# Nanobody variants against a nuclease

The target is a nuclease, or one domain of it.

Target sequence: MYEYKIKEVVQTVDGDTVDVILDLGFNMFKKERIRLNGIDAPESRTLDTEEKMFGLEAKEFLGRRMAECQNLWVATEKDGKYGRMLGDIWCGAICINEEMVKRGYAWKYDGGKKTKNFDTLRALRVKS

Starting nanobody, numbered sequentially: EVQLLESGGGEVQPGGSLRLSCAASGFQLEFYSMSWYRQAPGKQREWVSHISFNGRISYAESVKGRFTISRDNAKNTLYLQMSSLRAEDTAVYYCARYVGPLALEFGVWGQGTLVTVKP

The predicted pose of the binder on its target:
């Protein structure tokens, strides 16, 4: 388990993927693409109009949530097999990965087959 | 307010079994990663088991194969099924909402339930 302060959010790529600059200490920084662990967001670049709408909303929420955070950091286990970082993004003691699911912007995902039930997302958004 | 209430502790003989419960209120358990910790007399609190919000489970090496973490989202309750209990499992057991490395300092904790494994 490695933990890094996020110095800068470079861009929000998708509702579950973000490009950041990590603070490695010693005035060393590294750009990394982080995949949010344990979630799957709707695709924002698809011909499916319904999925695209949900995907753009998830992307916007993630970007706004990180921009509002004063203490943004990531916990990760680097996975060299796929060339990207799987991480839990935290604002202080609040896990943004968990928040994305609770607020209806992403589904829980454990590595199995993806299922896309938009009614699940709608229901959580009404409750919020 | 967020609250956790552990129960199910008691005295048991070596080799025995107990099921601990952790009733959550003020939040929906299904959206949060949850952990069990324990604290033996004179020792620091140590991690026992974890279930992440997406359902992934892990155990401390000392309890692997003997303890099972689970949850019932409808009852908003976390469980720890303990079997093949040993004297070194004697401790106060706590459930907690996981907050990463901050869990011991800023986490939401219950009052604990005592498990005593007789010599």
């Amino acid at each position: 388990m490695y933990e890094y302060k996020i110095k800068e959010v470079v861009q929000t790529v998708d509702g579950d993927t973000v490009d950041v600059i990590l603070d490695l200490g010693f005035n060393m920084f590294k750009k990394e693409r982080i995949r949010l662990n344990g979630i799957d967001a709707p695709e924002s670049r698809t011909l499916d109009t319904e999925e695209k709408m949900f995907g753009l909303e998830a992307k916007e929420f993630l970007g706004r949530r990180m921009a509002e955070c004063q203490n943004l950091w990531v916990a990760t286990e680097k996975d060299g097999k796929y060339g990207r970082m799987l991480g839990d993004i935290w604002c202080g003691a609040i896990c943004i990965n968990e928040e994305m699911v609770k607020r209806g912007y992403a589904w829980k995902y454990d590595g199995g087959k993806k299922t896309k039930n938009f009614d699940t997302l709608r229901a959580l958004r009404v409750k919020s | 307010e967020v609250q956790l209430l552990e129960s199910g502790g008691g005295e048991v003989q070596p080799g025995g079994s107990l099921r601990l419960s952790c009733a959550a209120s003020g939040f929906q358990l299904e959206f949060y990663s949850m952990s069990w910790y324990r604290q033996a007399p004179g020792k620091q609190r140590e991690w026992v088991s974890h279930i992440s919000f997406n359902g992934r489970i892990s155990y401390a090496e000392s309890v692997k194969g003997r303890f099972t973490i689970s949850r019932d989202n409808a009852k908003n309750t976390l469980y720890l099924q303990m079997s093949s209990l040993r004297a070194e499992d004697t401790a106060v057991y706590y459930c907690a909402r996981y907050v990463g490395p901050l869990a011991l300092e800023f986490g939401v904790w219950g009052q604990g339930t005592l498990v005593t494994v007789k010599p």

All structures and binding outcomes here come from prediction, not measurement.

## Y98M

Does Y98M weaken or strengthen the binder's association with the target?

Prediction: It weakens it greatly. Binder Y98, in CDR3, rests against target W90, whereas the methionine variant cannot be placed reliably on the target. A flexible chain may be a poor substitute for a flat ring beside tryptophan. The starting design remains the parent sequence.

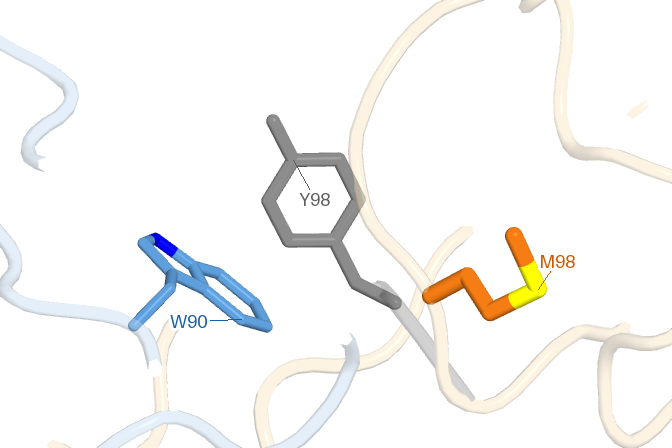
Y98M overlaid on the parent's pose near target W90, with the old side chain gray, the new one orange and the target's residues blue. Each close-up shows one of several predicted models, with close polar atoms joined by dashes; some don't hold up in repeat predictions, and the text doesn't count them.

## E30D/N54T

Does E30D/N54T favour binding or disfavour it?

Prediction: It strongly disfavours it. In the parent, CDR1 residue E30 makes a backbone hydrogen bond to target K108, while CDR2 residue N54 touches target G38 and hydrogen-bonds to the backbone of Y109. The variant has no dependable binding mode. Either the shorter acid or the branched threonine could be responsible, and neither is kept.

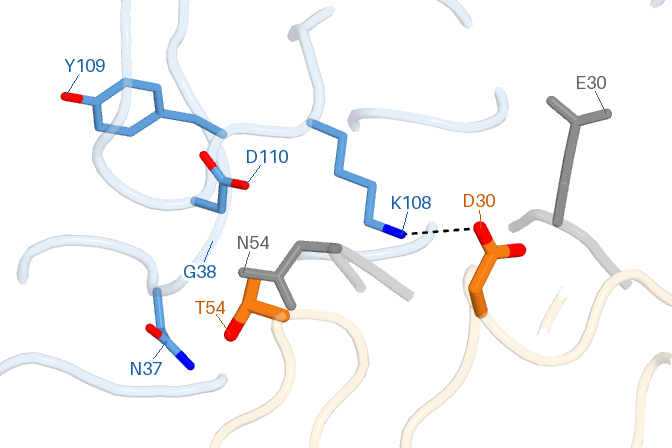
E30D/N54T with target N37, G38, K108, Y109 and D110.

## N54S

Should the N54S variant bind worse than the parent sequence?

Prediction: No, it should bind better. Serine keeps the contact with target G38 but loses the hydrogen bond to Y109, and binder P101 gains a contact with target A75. The small, unbranched side chain may fit more easily against the target's glycine-bearing loop. N54S joins the parent sequence.

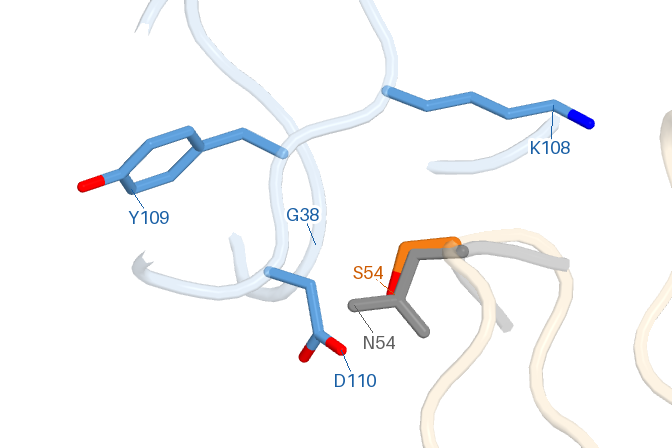
N54S with target G38, K108, Y109 and D110.

## S54N/L102R

After S54N/L102R, does binding go down?

Prediction: Yes, it drops sharply. In the parent, S54 meets target G38, and L102 in CDR3 lies against target E3 and W73. No convincing complex emerges for the variant. Undoing N54S probably accounts for part of the loss, but the contacts do not explain its size. The parent stands.

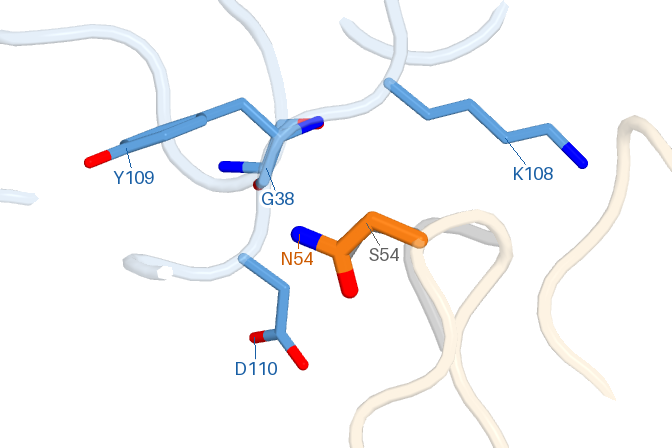
S54N overlaid on the parent's pose near target G38, K108, Y109 and D110.

## Y98L/P101M

Does Y98L/P101M strengthen the association or weaken it?

Prediction: It weakens it severely. These CDR3 changes remove the ring beside target W90 and a proline touching target M1, E3, W73 and A75, leaving the binder's placement uncertain. Lost aromatic contact and a looser loop are both plausible causes. The pair is set aside.

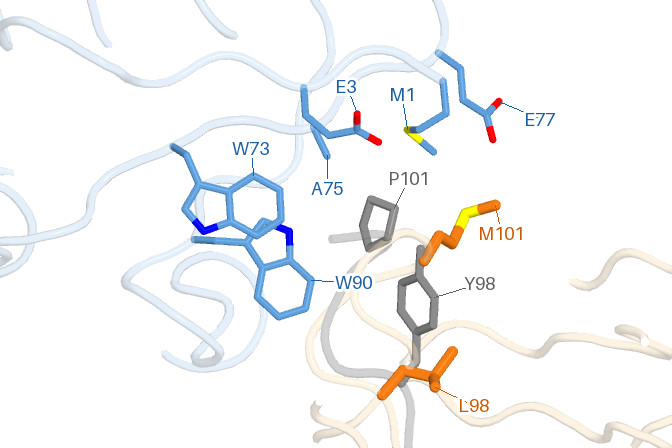
Y98L/P101M overlaid on the parent's pose near target M1, E3, W73, A75 and W90.

## G100P

Is binding favoured or disfavoured by G100P?

Prediction: It is strongly favoured. G100 in CDR3 only grazes target W73 and W90, whereas proline sits against both and against A75. Its ring probably fills out this hydrophobic patch on the target's strands while stiffening the binder's loop.

Its neighbours adjust too: binder V99 reaches target W90, A103 reaches target W73, and L102 gains a backbone hydrogen bond to target E3, although P101 lets go of target W73 and A75. G100P is carried forward.

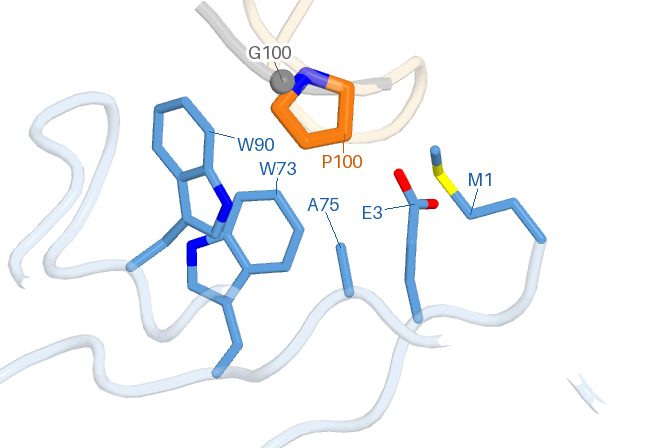
G100P with target W73, A75 and W90.

## P100I/A103N

Should P100I/A103N bind less well than the parent sequence?

Prediction: Yes, far less well. The parent's P100 contacts target W73, A75 and W90, and its A103 contacts target W73 and A93. The variant finds no reliable position. Isoleucine lacks proline's backbone constraint, and asparagine brings a polar amide to a nonpolar surface, so either might hurt. Both are dropped.

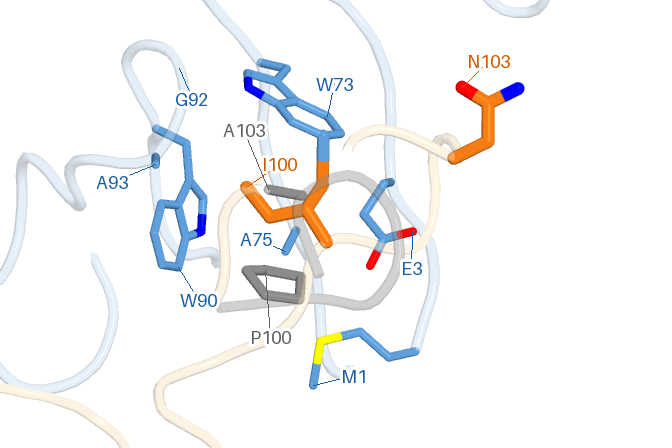
P100I/A103N with target W73, A75, W90 and A93.

## P100D

Does binding fall after P100D?

Prediction: Yes, steeply. Proline's fit against target W73, A75 and W90 gives way to a complex too uncertain to interpret. Aspartate likely suffers both from freeing the backbone and from placing a charge on a hydrophobic patch. Proline stays.

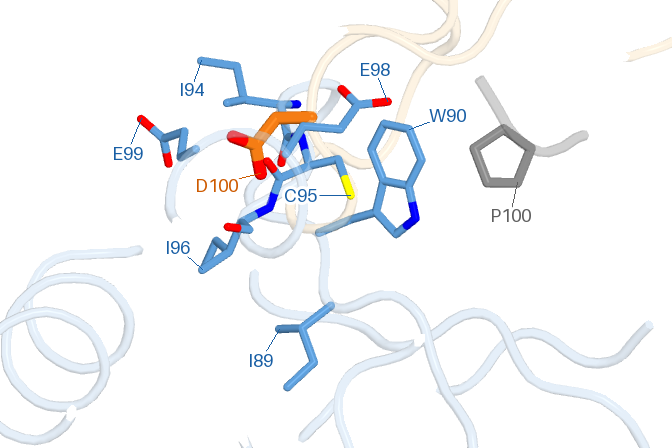
P100D overlaid on the parent's pose, with target I89, W90, I94 and E98 among the residues drawn.

## Y98S/F106L

Does Y98S/F106L loosen or tighten the association?

Prediction: It loosens it. In this parent, Y98 only brushes target M1 and W90, and serine retains a faint contact with W90. Further along CDR3, leucine touches target A93 as F106 does, and binder P100 gains a contact with target E3. Losing aromatic bulk may matter, but the contacts single out neither change. The parent is retained.

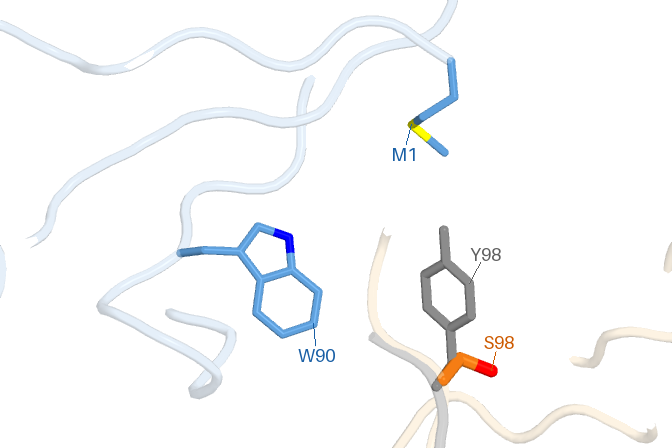
Y98S with target M1 and W90.

## R56L

Does R56L favour or disfavour binding?

Prediction: It disfavours it. R56 in CDR2 makes only glancing contact with target N37 and D110, while leucine settles against D110. Closer contact need not help: a greasy side chain probably suits an acidic neighbour less than a positive charge does. Arginine is kept.

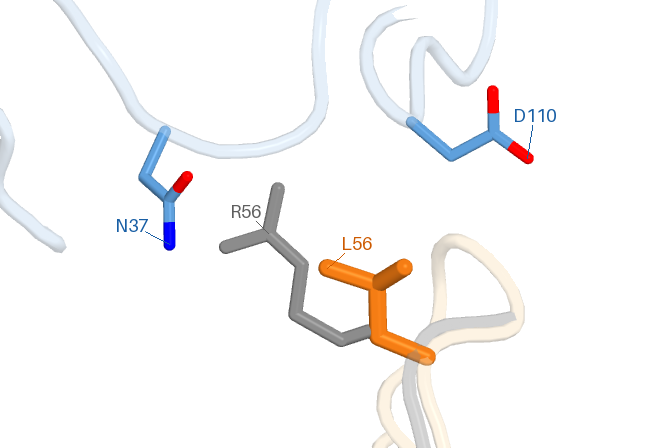
R56L with target N37 and D110.

## Y32T

Should the Y32T variant be a weaker binder than the parent sequence?

Prediction: Yes, it should be weaker. Y32 in CDR1 hydrogen-bonds to K102 on a target helix. Threonine loses that bond and only skims target E98, apparently because it is too short to span the gap. The change is not adopted.

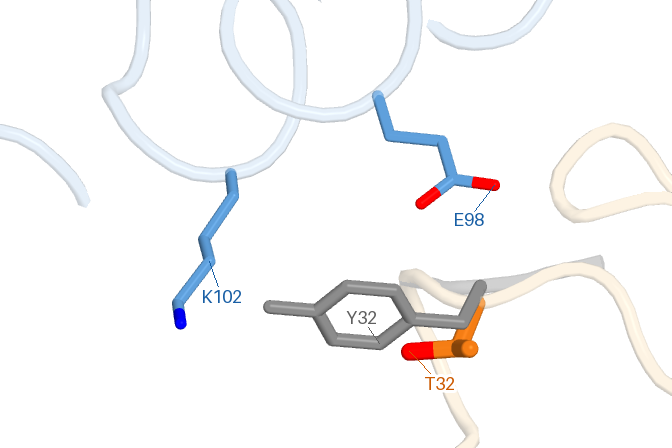
Y32T with target E98 and K102.

## S33F

With S33F, does binding decline?

Prediction: Yes, by a wide margin. S33 in CDR1 holds target E98 through both backbone and side-chain hydrogen bonds. With phenylalanine, no trustworthy arrangement appears. The ring has no hydroxyl to offer and probably crowds this polar spot, so serine remains.

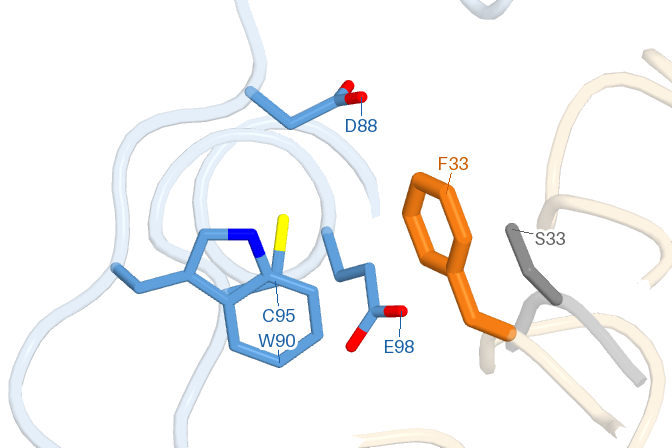
S33F with target D88, W90, C95 and E98.

## S58K/L102R

Does S58K/L102R weaken or strengthen the association?

Prediction: It strengthens it. S58 in CDR2 has no consistent partner, whereas lysine forms a salt bridge with target E77. In CDR3, arginine preserves leucine's backbone hydrogen bond to target E3 and its contacts with E3 and W73. The salt bridge is a plausible source of the gain, though a positive charge near E3 may also help, and the pair does not separate them. Both enter the parent sequence.

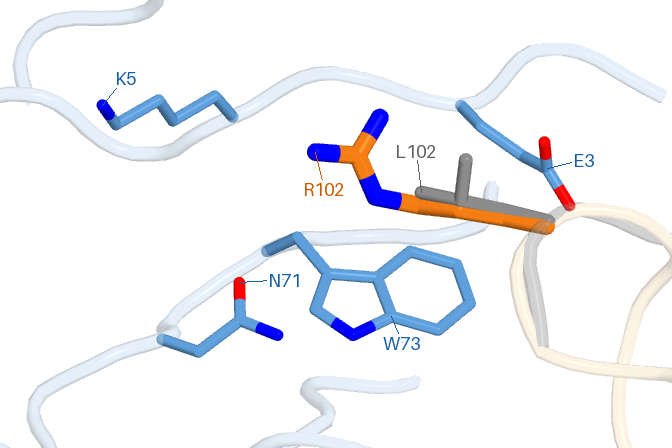
L102R with target E3, K5, N71 and W73.

## E30T

Does E30T work for binding or against it?

Prediction: Neither, it seems. Threonine keeps the backbone hydrogen bond to target K108 and adds a side-chain one, while binder R56 gains a hydrogen bond to target N37. These may merely offset the loss of a negative charge near the lysine. The parent keeps E30.

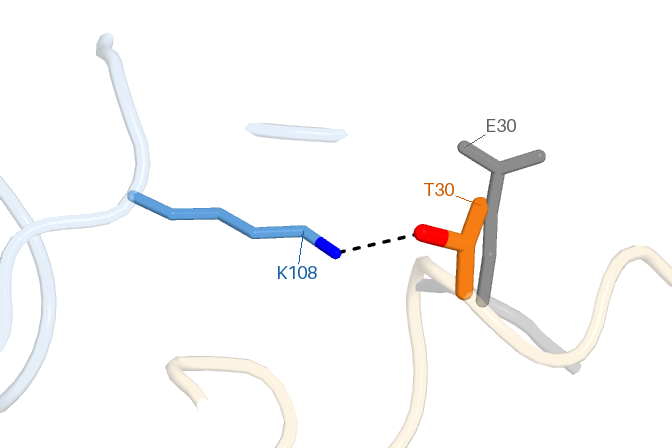
E30T with target K108.

## Y32T/P100G

Should Y32T/P100G bind worse than the parent sequence?

Prediction: Yes, far worse. Threonine again forfeits the hydrogen bond to target K102 and scarcely reaches E98. Glycine loses target A75 and keeps only a light touch on W73 and W90. Binder P101 regains target W73, but R102 no longer rests against target E3. Given the earlier single changes, both substitutions probably contribute, and neither is kept.

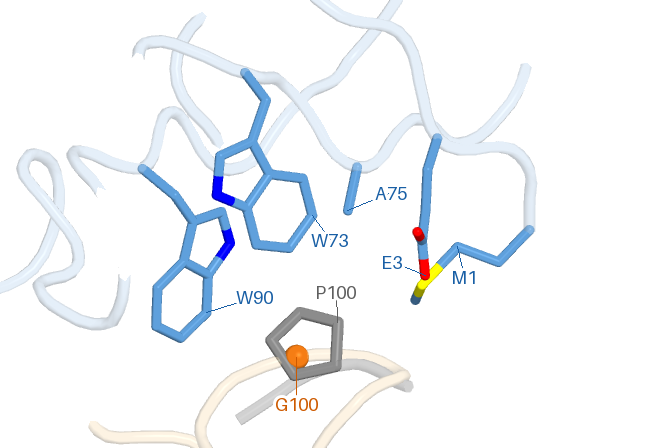
P100G with target W73, A75 and W90.

## What does this target want from a binder?

The best design carries N54S/S58K/G100P/L102R. It is predicted to bind far better than the start, with a confidently modelled interface.

Its sequence: EVQLLESGGGEVQPGGSLRLSCAASGFQLEFYSMSWYRQAPGKQREWVSHISFSGRIKYAESVKGRFTISRDNAKNTLYLQMSSLRAEDTAVYYCARYVPPRALEFGVWGQGTLVTVKP

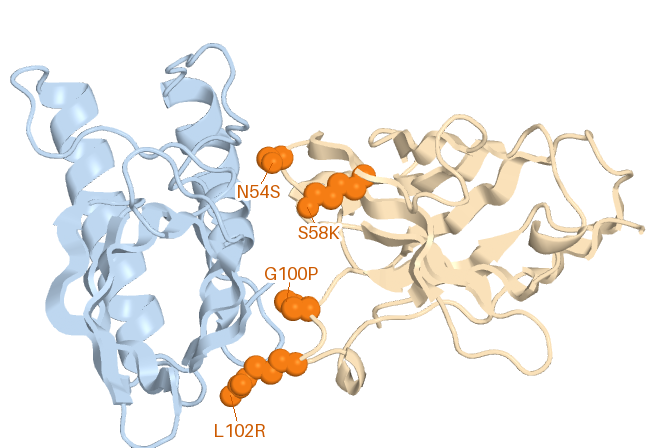
The whole final complex, with the target pale blue, the binder pale orange and side chains that differ from the start as orange spheres.

The predictions favour a compact, nonpolar CDR3 surface against target W73, A75 and W90. Proline at binder position 100 gives the largest gain, supported by Y98 and V99 beside target W90 and by A103 beside target A93. Position 102 makes its backbone hydrogen bond to target E3 as either leucine or arginine, though arginine appears in both a losing and a winning pair.

At the target helix, they favour a small hydroxyl side chain at binder position 33 for target E98, and tyrosine's reach at 32 for target K102. Binder F31 lies against target V101, K102 and L124, and binder F53 against target G38, I39, N97, E98 and V101. Both rings look central, but neither is varied. Binder position 30 accepts glutamate or threonine.

In CDR2, they favour serine at 54 beside target G38, and positive charges facing target acids: R56 near D110 and, probably, K58 opposite E77.

They disfavour glycine or aspartate at binder position 100, a bulky ring at 33, the shorter threonine at 32 and leucine at 56. Every variant replacing Y98 is also predicted to bind worse, although only methionine is tested alone.